Tuning a minibinder against a Clostridium ATP-binding cassette protein

The starting design was a 91-residue minibinder that laid its second helix across a largely hydrophobic patch on its target, an ATP-binding cassette domain-containing protein from Clostridium.

Target sequence: MSMYIDIENHLSSFNLKVNFEHHDGVLGFLGASGSGKSMSLKCISGLVTPSKGKIIINDKTFFDSEKKINLSPQKRKAGYLFQNYALFPNMNIIDNIEIGVSNLSEQVKKTLSKQYIERLGLVGLEKHYPWQLSGGQQQRVALARALITSPDILLLDEPFSALDQHLRNNLEKELMSILKDYNGNVIFVTHDIAEAYRVCDNIIVYENGVSLENREKKALFKRPKTLAEATLTGCKNISKAKKTGKYTIHAENWGHEYIVNNEVPDNIQYICIRAHDIEISENDNNINTFAYQIDNIVENPFEFTLYMKHKTNLNANLIEYKVEKKNMVFANYDTVFLTFPKDSLFYF

Starting binder: MLTIEDVYKAMGLTEEEVVEKLTEIVDVLLFALPEDADVEFIRKLADSLQEGEFPDPDDIDFDPEAVKPILPEGVEVKSLEDLLVVMVMYF

Predicted complex (target, then binder):
Amino acid sequence: MSMYIDIENHLSSFNLKVNFEHHDGVLGFLGASGSGKSMSLKCISGLVTPSKGKIIINDKTFFDSEKKINLSPQKRKAGYLFQNYALFPNMNIIDNIEIGVSNLSEQVKKTLSKQYIERLGLVGLEKHYPWQLSGGQQQRVALARALITSPDILLLDEPFSALDQHLRNNLEKELMSILKDYNGNVIFVTHDIAEAYRVCDNIIVYENGVSLENREKKALFKRPKTLAEATLTGCKNISKAKKTGKYTIHAENWGHEYIVNNEVPDNIQYICIRAHDIEISENDNNINTFAYQIDNIVENPFEFTLYMKHKTNLNANLIEYKVEKKNMVFANYDTVFLTFPKDSLFYF
Amino acid sequence: MLTIEDVYKAMGLTEEEVVEKLTEIVDVLLFALPEDADVEFIRKLADSLQEGEFPDPDDIDFDPEAVKPILPEGVEVKSLEDLLVVMVMYF
Repeated sequence: MSMYIDIENHLSSFNLKVNFEHHDGVLGFLGASGSGKSMSLKCISGLVTPSKGKIIINDKTFFDSEKKINLSPQKRKAGYLFQNYALFPNMNIIDNIEIGVSNLSEQVKKTLSKQYIERLGLVGLEKHYPWQLSGGQQQRVALARALITSPDILLLDEPFSALDQHLRNNLEKELMSILKDYNGNVIFVTHDIAEAYRVCDNIIVYENGVSLENREKKALFKRPKTLAEATLTGCKNISKAKKTGKYTIHAENWGHEYIVNNEVPDNIQYICIRAHDIEISENDNNINTFAYQIDNIVENPFEFTLYMKHKTNLNANLIEYKVEKKNMVFANYDTVFLTFPKDSLFYF
Repeated sequence: MLTIEDVYKAMGLTEEEVVEKLTEIVDVLLFALPEDADVEFIRKLADSLQEGEFPDPDDIDFDPEAVKPILPEGVEVKSLEDLLVVMVMYF
């Protein structure tokens, strides 16, 4: 399974630039609303024609502006799961599923639809209409409709965004189970970092219409390479930085020099640490340990978020520190020593 | 005779919300219909909608057979305006 996309699409208020390769596994697109994720799906599907470039799926050219190739959506053999499932409300389940193969003989059509109804747990619902279905049942009907044409690529456009929180976890598990048996390419679009982590194997972050590097999910979360990657994966402590030595970095917004494990590149711009990777120490004798005072405490159901003010540098940014309630030790709050572990600092 | 504007205002929708709704329906048609279906009308409709505006009837030759699969049995639409009204009201 392979995907190669290198396209540009120029609109009056928005420019899209997508360049990536992917082999095997579920590929996630992660980014804010309006960042270009859904437009990328529309370009791949043929619903929108890019201004220029190439789209190649499993060695089949969907689009090539130089060779004048632009396959229609029907010729791309793509399945598309729309954000709201987009079932036809005047059709029952069987009619919704069979519409894409309605040109086939009645015998073939019924054999295919029966197979998907059984595979997706829809037996007994065949004559129901979309408004009689749960969100999970609607999703399975939309998947059956997309899969019955035997697509080479499945495009999933924010499939959980309109659903109640209680329904999302079960529907994620159901979708992942169905995708496990699917042998084609899969792209999963979401704005939710937890969904992307659970469903996808690789993630591409989108920023202002530009696709960033294709990242294996664990590497993306452990060592972001850009400000967008750090921010979208939930890092709260980010400072402008300058190299001061082979293993030392001055954090301009934190007001200290930090020792790190790996050789520092000459052109670094930022140093970062996640709020729950910071540790409390009894004194300042440890490496990367500095004096702070509590500026504000925010209580959440299972953790505290502490906003820490530098003891002496009034211009330094607050440091966000998170700790589980069961691990919180309420001692003297005049001075708190925060340790920034070398293994937890990342920089780019 | 009802206009598309009369309908979506009665439903409490903005023009932008209606164009988005119509775009989704038309996009689904392009993927849901069989490979050999004549979708020329539907493709032109999709192209017009992606500009964020209602389609201009003068630019698109209305083809009622192209949308027949998604209409209830026995329902006929005779103009692009009627089709857009049906799509907004029922979908």

Binder F31 sat among target S45, L47, P73, A78 and Y80, while binder V28, L29 and A32 gathered around target F88. Further back along the helix, binder E24 hydrogen-bonded to target N84. From here on, residues belong to the binder unless marked as the target's. All structures and binding outcomes here were predicted by computer, and none was measured.

The first mutant, V28E, L29I, I70E and P72S, was predicted to bind more weakly than the start. The model could not place it reliably, leaving no new contacts to inspect. V28 and I70 had both rested against target F88, so bringing charges to this oily surface was a plausible cost. The start remained the template, the best design so far and the basis for the next mutant.

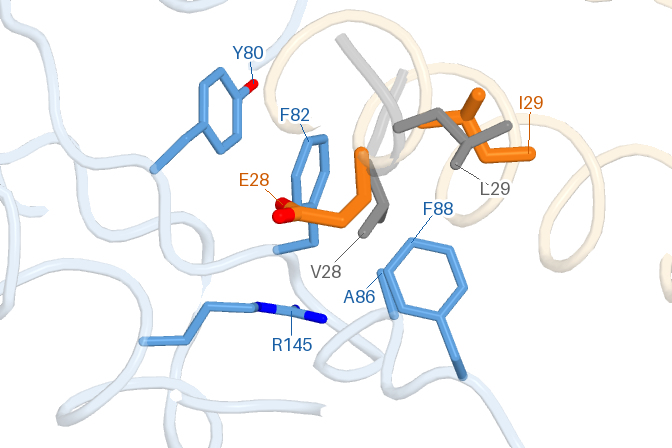
V28E and L29I near target F82, A86 and F88, with old side chains gray, new ones orange and target residues blue. Only one of the repeated predictions is pictured each time, with dashes for its possible hydrogen bonds; a bond that most other predictions lack is treated as absent in the text.

Together, E24D, V28A and P34N were predicted to stabilize the complex. The shorter D24 kept the hydrogen bond to target N84, A28 still met target F82 and F88, and N34 found a hydrogen bond to target S102. The backbone of L33 also gained a bond to target Q74. Smaller side chains may have let the helix settle better, though no substitution was tested alone. All three entered the template.

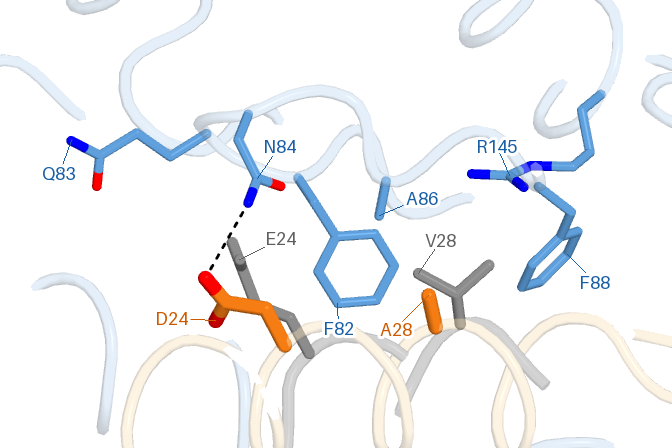
V28A and E24D beside target F82, N84, A86 and F88.

With A32Y alone, the design was predicted to bind more tightly. Alanine had touched target F88 and I99; tyrosine kept both and reached target G100 and R145. Its ring probably filled space that a methyl group left empty. Y32 was carried forward.

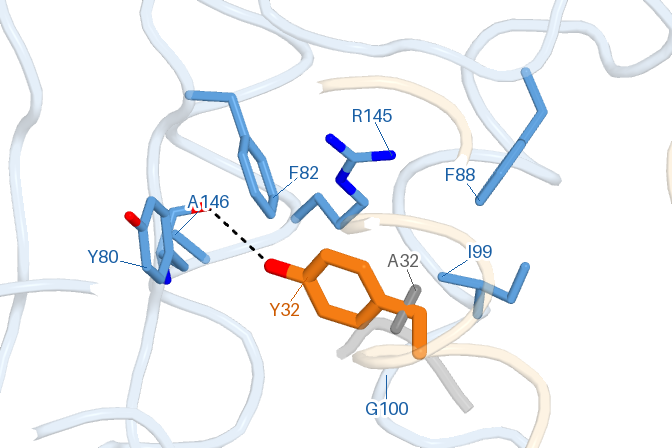
A32Y among target F88, I99, G100 and R145.

Combining L30A, Y32R, E51F and I70M was predicted to destabilize the complex severely. No trustworthy bound arrangement emerged. Arginine at 32 would have brought positive charge toward target R145, and phenylalanine could not replace the side-chain hydrogen bonding of E51, which had engaged target S12. Either might have contributed, and the template stayed.

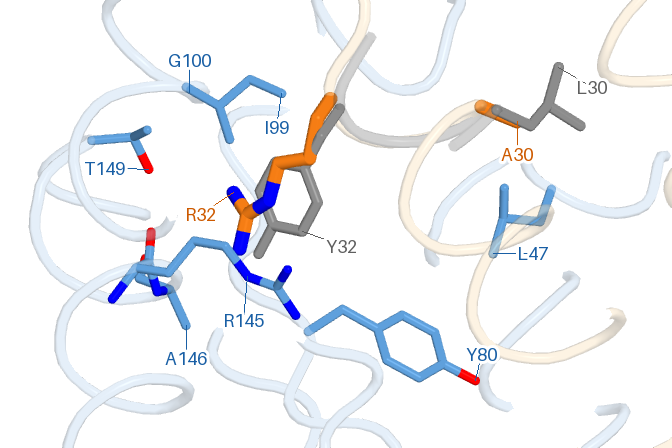
Y32R and L30A with target L47, I99 and R145.

The mutant carrying Y32S, N34P, Q50L and G52Y was predicted to bind more weakly. Serine kept contact with target I99 and made a backbone bond to target G100, but gave up target F88 and R145. P34 and L50 found packing against target N103 and V48 respectively, while Y52 had no lasting partner. Losing the ring at 32 seemed the likeliest cost, and nothing was kept.

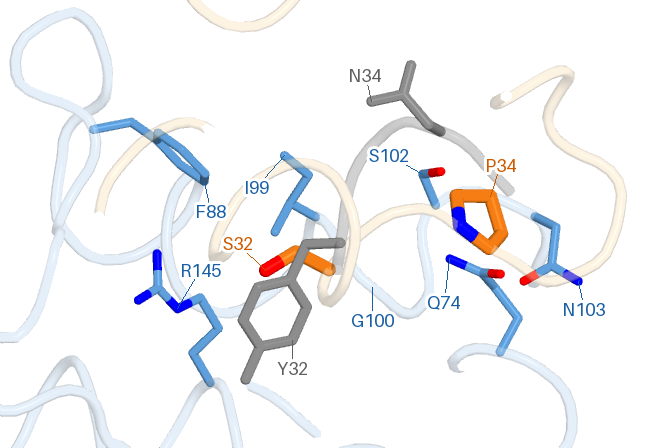
Y32S and N34P near target F88, I99, N103 and R145.

I25V, L30M, N34M and I70L left predicted binding about the same. M30 retained the backbone hydrogen bond to target Q74 but no longer leaned on target L47, and L70 lost target F88. Positions 25 and 34 only grazed the target before and after. These sites appeared tolerant, and the template was unchanged.

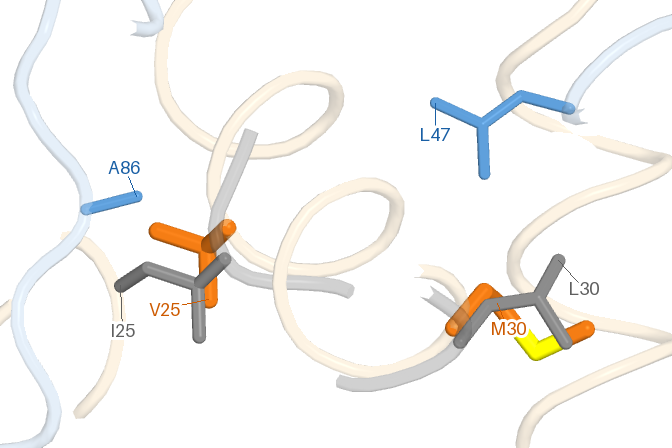
L30M and I25V beside target L47 and A86.

N34L on its own made no appreciable difference to predicted binding. Leucine, like asparagine, merely brushed target Q74, suggesting that polarity mattered little at this loop position. The template kept N34.

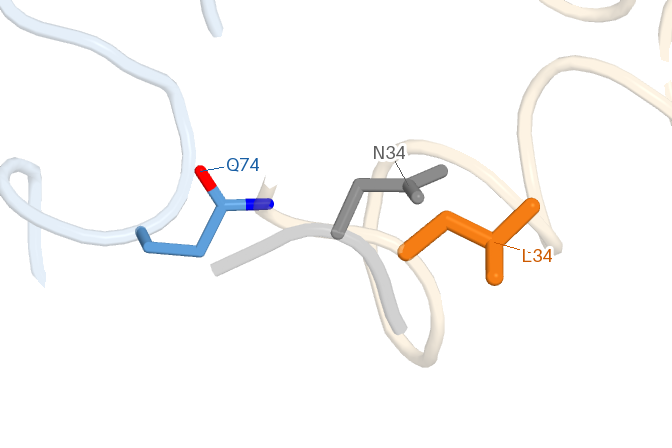
N34L next to target Q74.

The F31W mutant was predicted to bind about as tightly as the template. Tryptophan preserved the contacts of phenylalanine and added target G79 and F82, but A28 lost its packing against target F88. The larger ring seemed to fit without a net benefit, so F31 stayed.

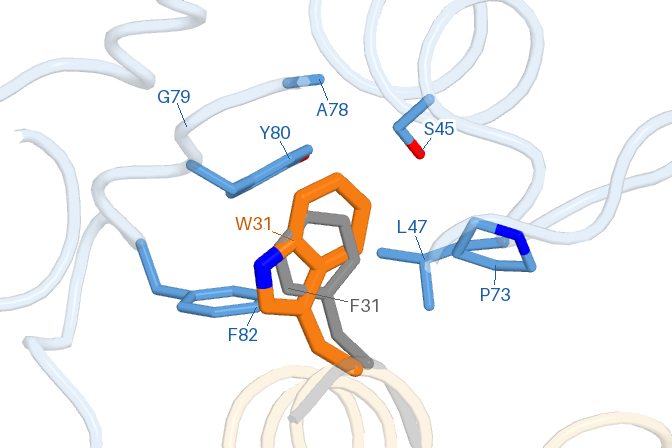
F31W among target S45, L47, P73, Y80 and F82.

Y32A, N34P and L71P were predicted to destabilize the complex. Returning to alanine removed the reach to target G100 and R145, consistent with the earlier gain from A32Y. P34 made only glancing contact. Proline, which has no backbone NH, also lost the hydrogen bond from position 71 to target N90, although I70 picked one up. The mutant was set aside.

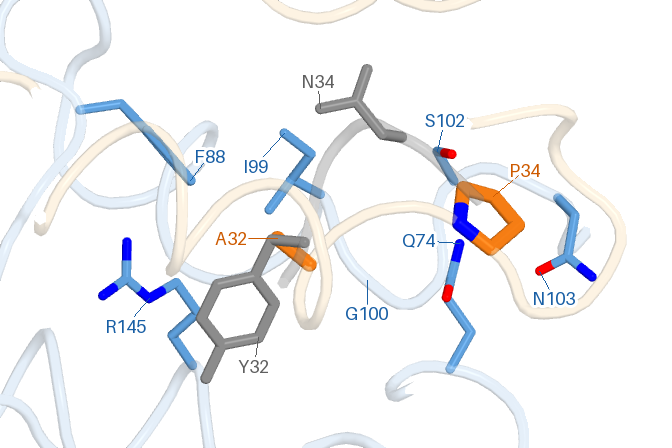
Y32A and N34P with target F88, I99, G100 and R145.

Pairing N34P with E73F gave a design predicted to bind more tightly. Direct contacts did not explain it: P34 only skimmed target Q74 and S102, and position 73 had no persistent target contact in either form. Elsewhere, E35 gained a hydrogen bond to target S72, F31 reached target G79, and Y32 traded target G100 for target F82. Proline may have stiffened the loop after the helix, but its effect could not be separated from that of F73. Both joined the template.

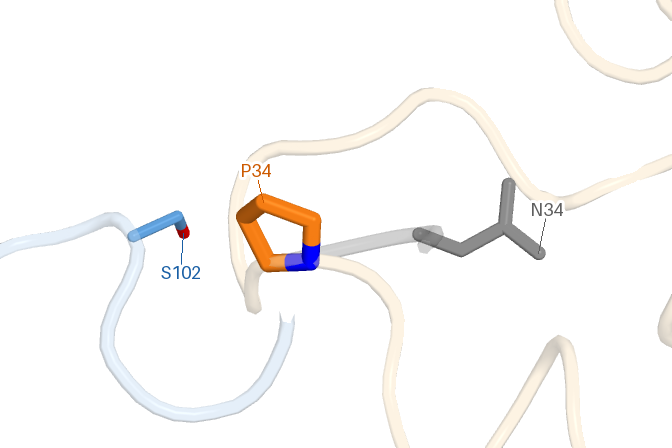
N34P near target S102, with the old binder laid onto the new pose.

With I25V and F31L, predicted binding became weaker. V25 packed against target A86. Leucine at 31 touched target L47, Y80 and F82 but lost target S45, P73, A78 and G79, and the backbone bonds from positions 31 and 33 to target Q74 disappeared. Since tryptophan had been tolerated, this pocket probably preferred a broad aromatic ring. Neither substitution was retained.

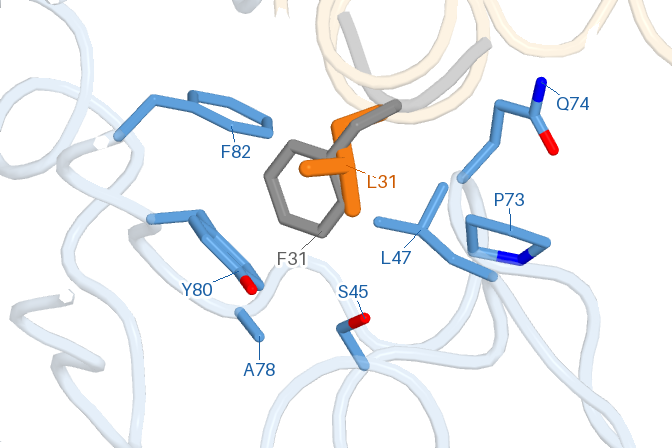
F31L among target S45, L47, P73, A78 and Y80.

The combination of E20N, L30Y and E35Y was predicted to destabilize the complex. Position 20 remained peripheral, and Y30 added packing against target L47 and P73. Y35 lay against target Q74 and K75 but lacked the hydrogen bond to target S72, while F31 lost its backbone bond to target Q74. Extra bulk apparently failed to repay the lost polar contacts, and the template stood.

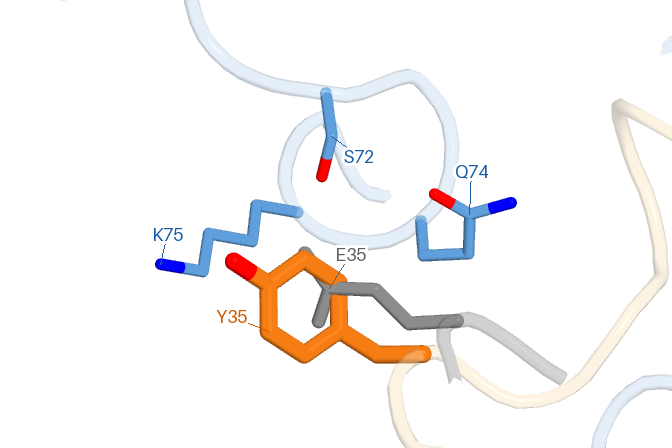
E35Y beside target S72, Q74 and K75.

A mutant with D27K, Y32F and L71N was predicted to bind far more weakly. D27 had formed a salt bridge with target K42; lysine put two positive charges together instead. Without the tyrosine hydroxyl, F32 lost a hydrogen bond to the backbone of target Y80. D24 also lost its bonds to target N84, while position 71 still just grazed target N90. Repulsion and lost hydrogen bonds may have shared the blame, and the mutant was dropped.

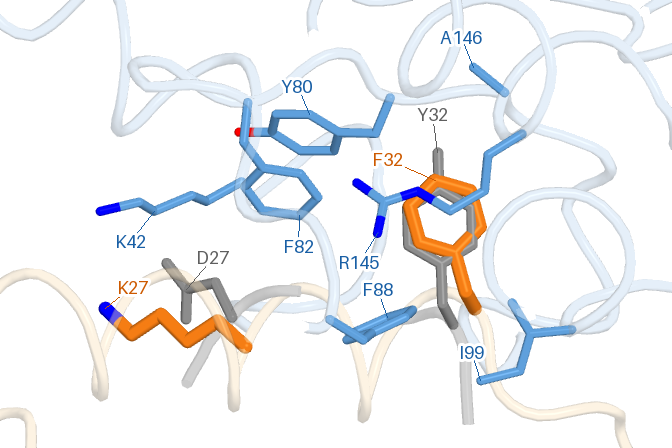
Y32F and D27K with target K42, Y80, F82 and R145.

E20Q, D27G, Q50D and I70Y together were predicted to stabilize the complex. Glycine surrendered the salt bridge to target K42, but D50 formed one from the third helix, where glutamine had only brushed target V48. Neighboring E51 gained packing against target L11 and a bond to the backbone of target S12. Q20 and Y70 made only light contact. Moving the acidic partner of target K42 may have secured the third helix, and all four substitutions passed into the template.

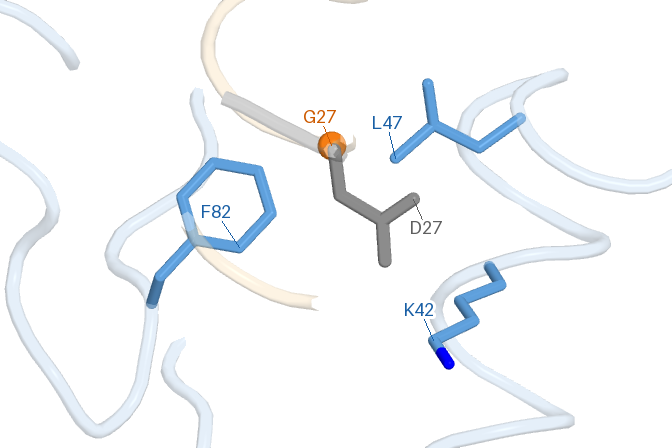
D27G near target K42, L47 and F82.

Introducing E51I, L71P and F91I was predicted to weaken binding sharply. I51 lost the hold of glutamate on target L11 and S12, and I91 lost the packing of phenylalanine against target F88 and P89. P71 gained contact with target M91, apparently too little to offset losses at two separate sites. None was adopted.

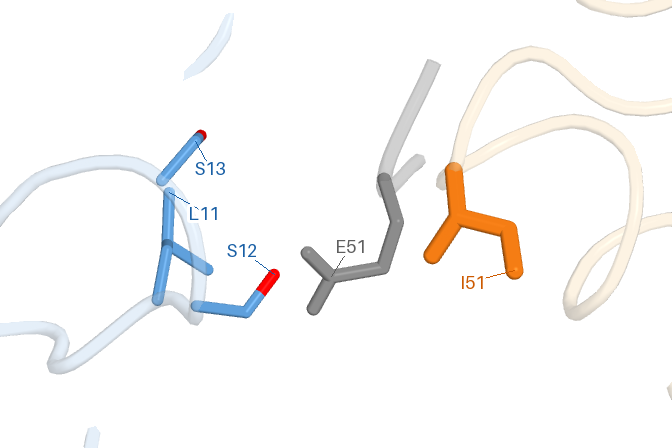
E51I beside target L11, S12 and S13.

The D50E and P72Q mutant was predicted to bind more weakly. E50 kept the salt bridge to target K42 and added packing against target V48, whereas Q72 lost the contact of proline with target P89. D24 also lost a bond to the backbone of target Q83. Those losses may have outweighed the gains, though the contacts did not settle which substitution was responsible. The template was retained.

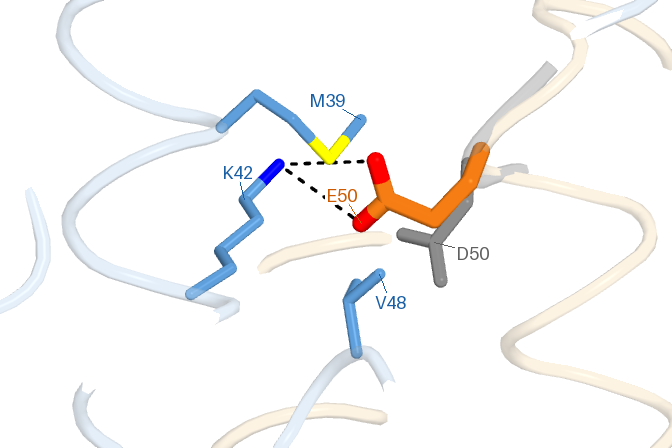
D50E with target M39, K42 and V48.

The best design overall carried E20Q, E24D, D27G, V28A, A32Y, Q50D, I70Y and E73F, with position 34 back at its original proline. It was predicted to bind far more tightly than the start, through a confidently modelled interface.

Final binder: MLTIEDVYKAMGLTEEEVVQKLTDIVGALLFYLPEDADVEFIRKLADSLDEGEFPDPDDIDFDPEAVKPYLPFGVEVKSLEDLLVVMVMYF

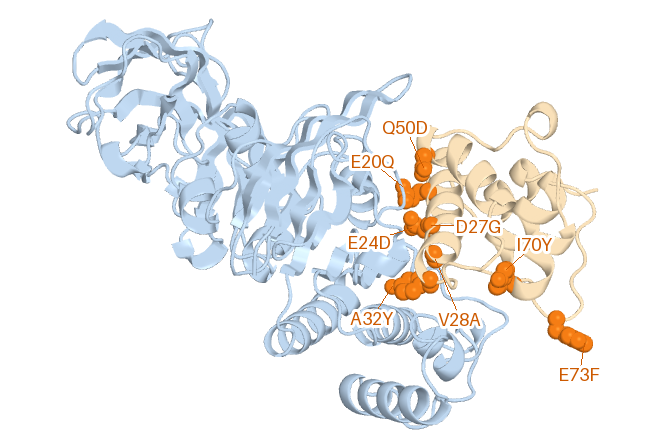
The final complex, with the target pale blue, the binder pale orange and side chains that differ from the start as orange spheres.

The predictions favored two aromatic anchors on the second helix. Position 31 suited phenylalanine or tryptophan in the pocket lined by target L47, P73 and Y80. Position 32 suited tyrosine, the only gain isolated by a single substitution, which ended up packed among target F82, F88, I99 and R145 and hydrogen-bonded to the backbone of target Y80. A small alanine at 28 fitted alongside, and P72 and F91 covered target P89.

Around this core, on the evidence of combined substitutions, the predictions favored well-placed acidic side chains: D24 for target N84, E35 for target S72 and K75, D50 for target K42, and E51 for target S12. They argued against charges on the patch around target F88, positive residues facing target K42 or R145, smaller anchors, and trading the outer hydrogen bonds for hydrophobic bulk.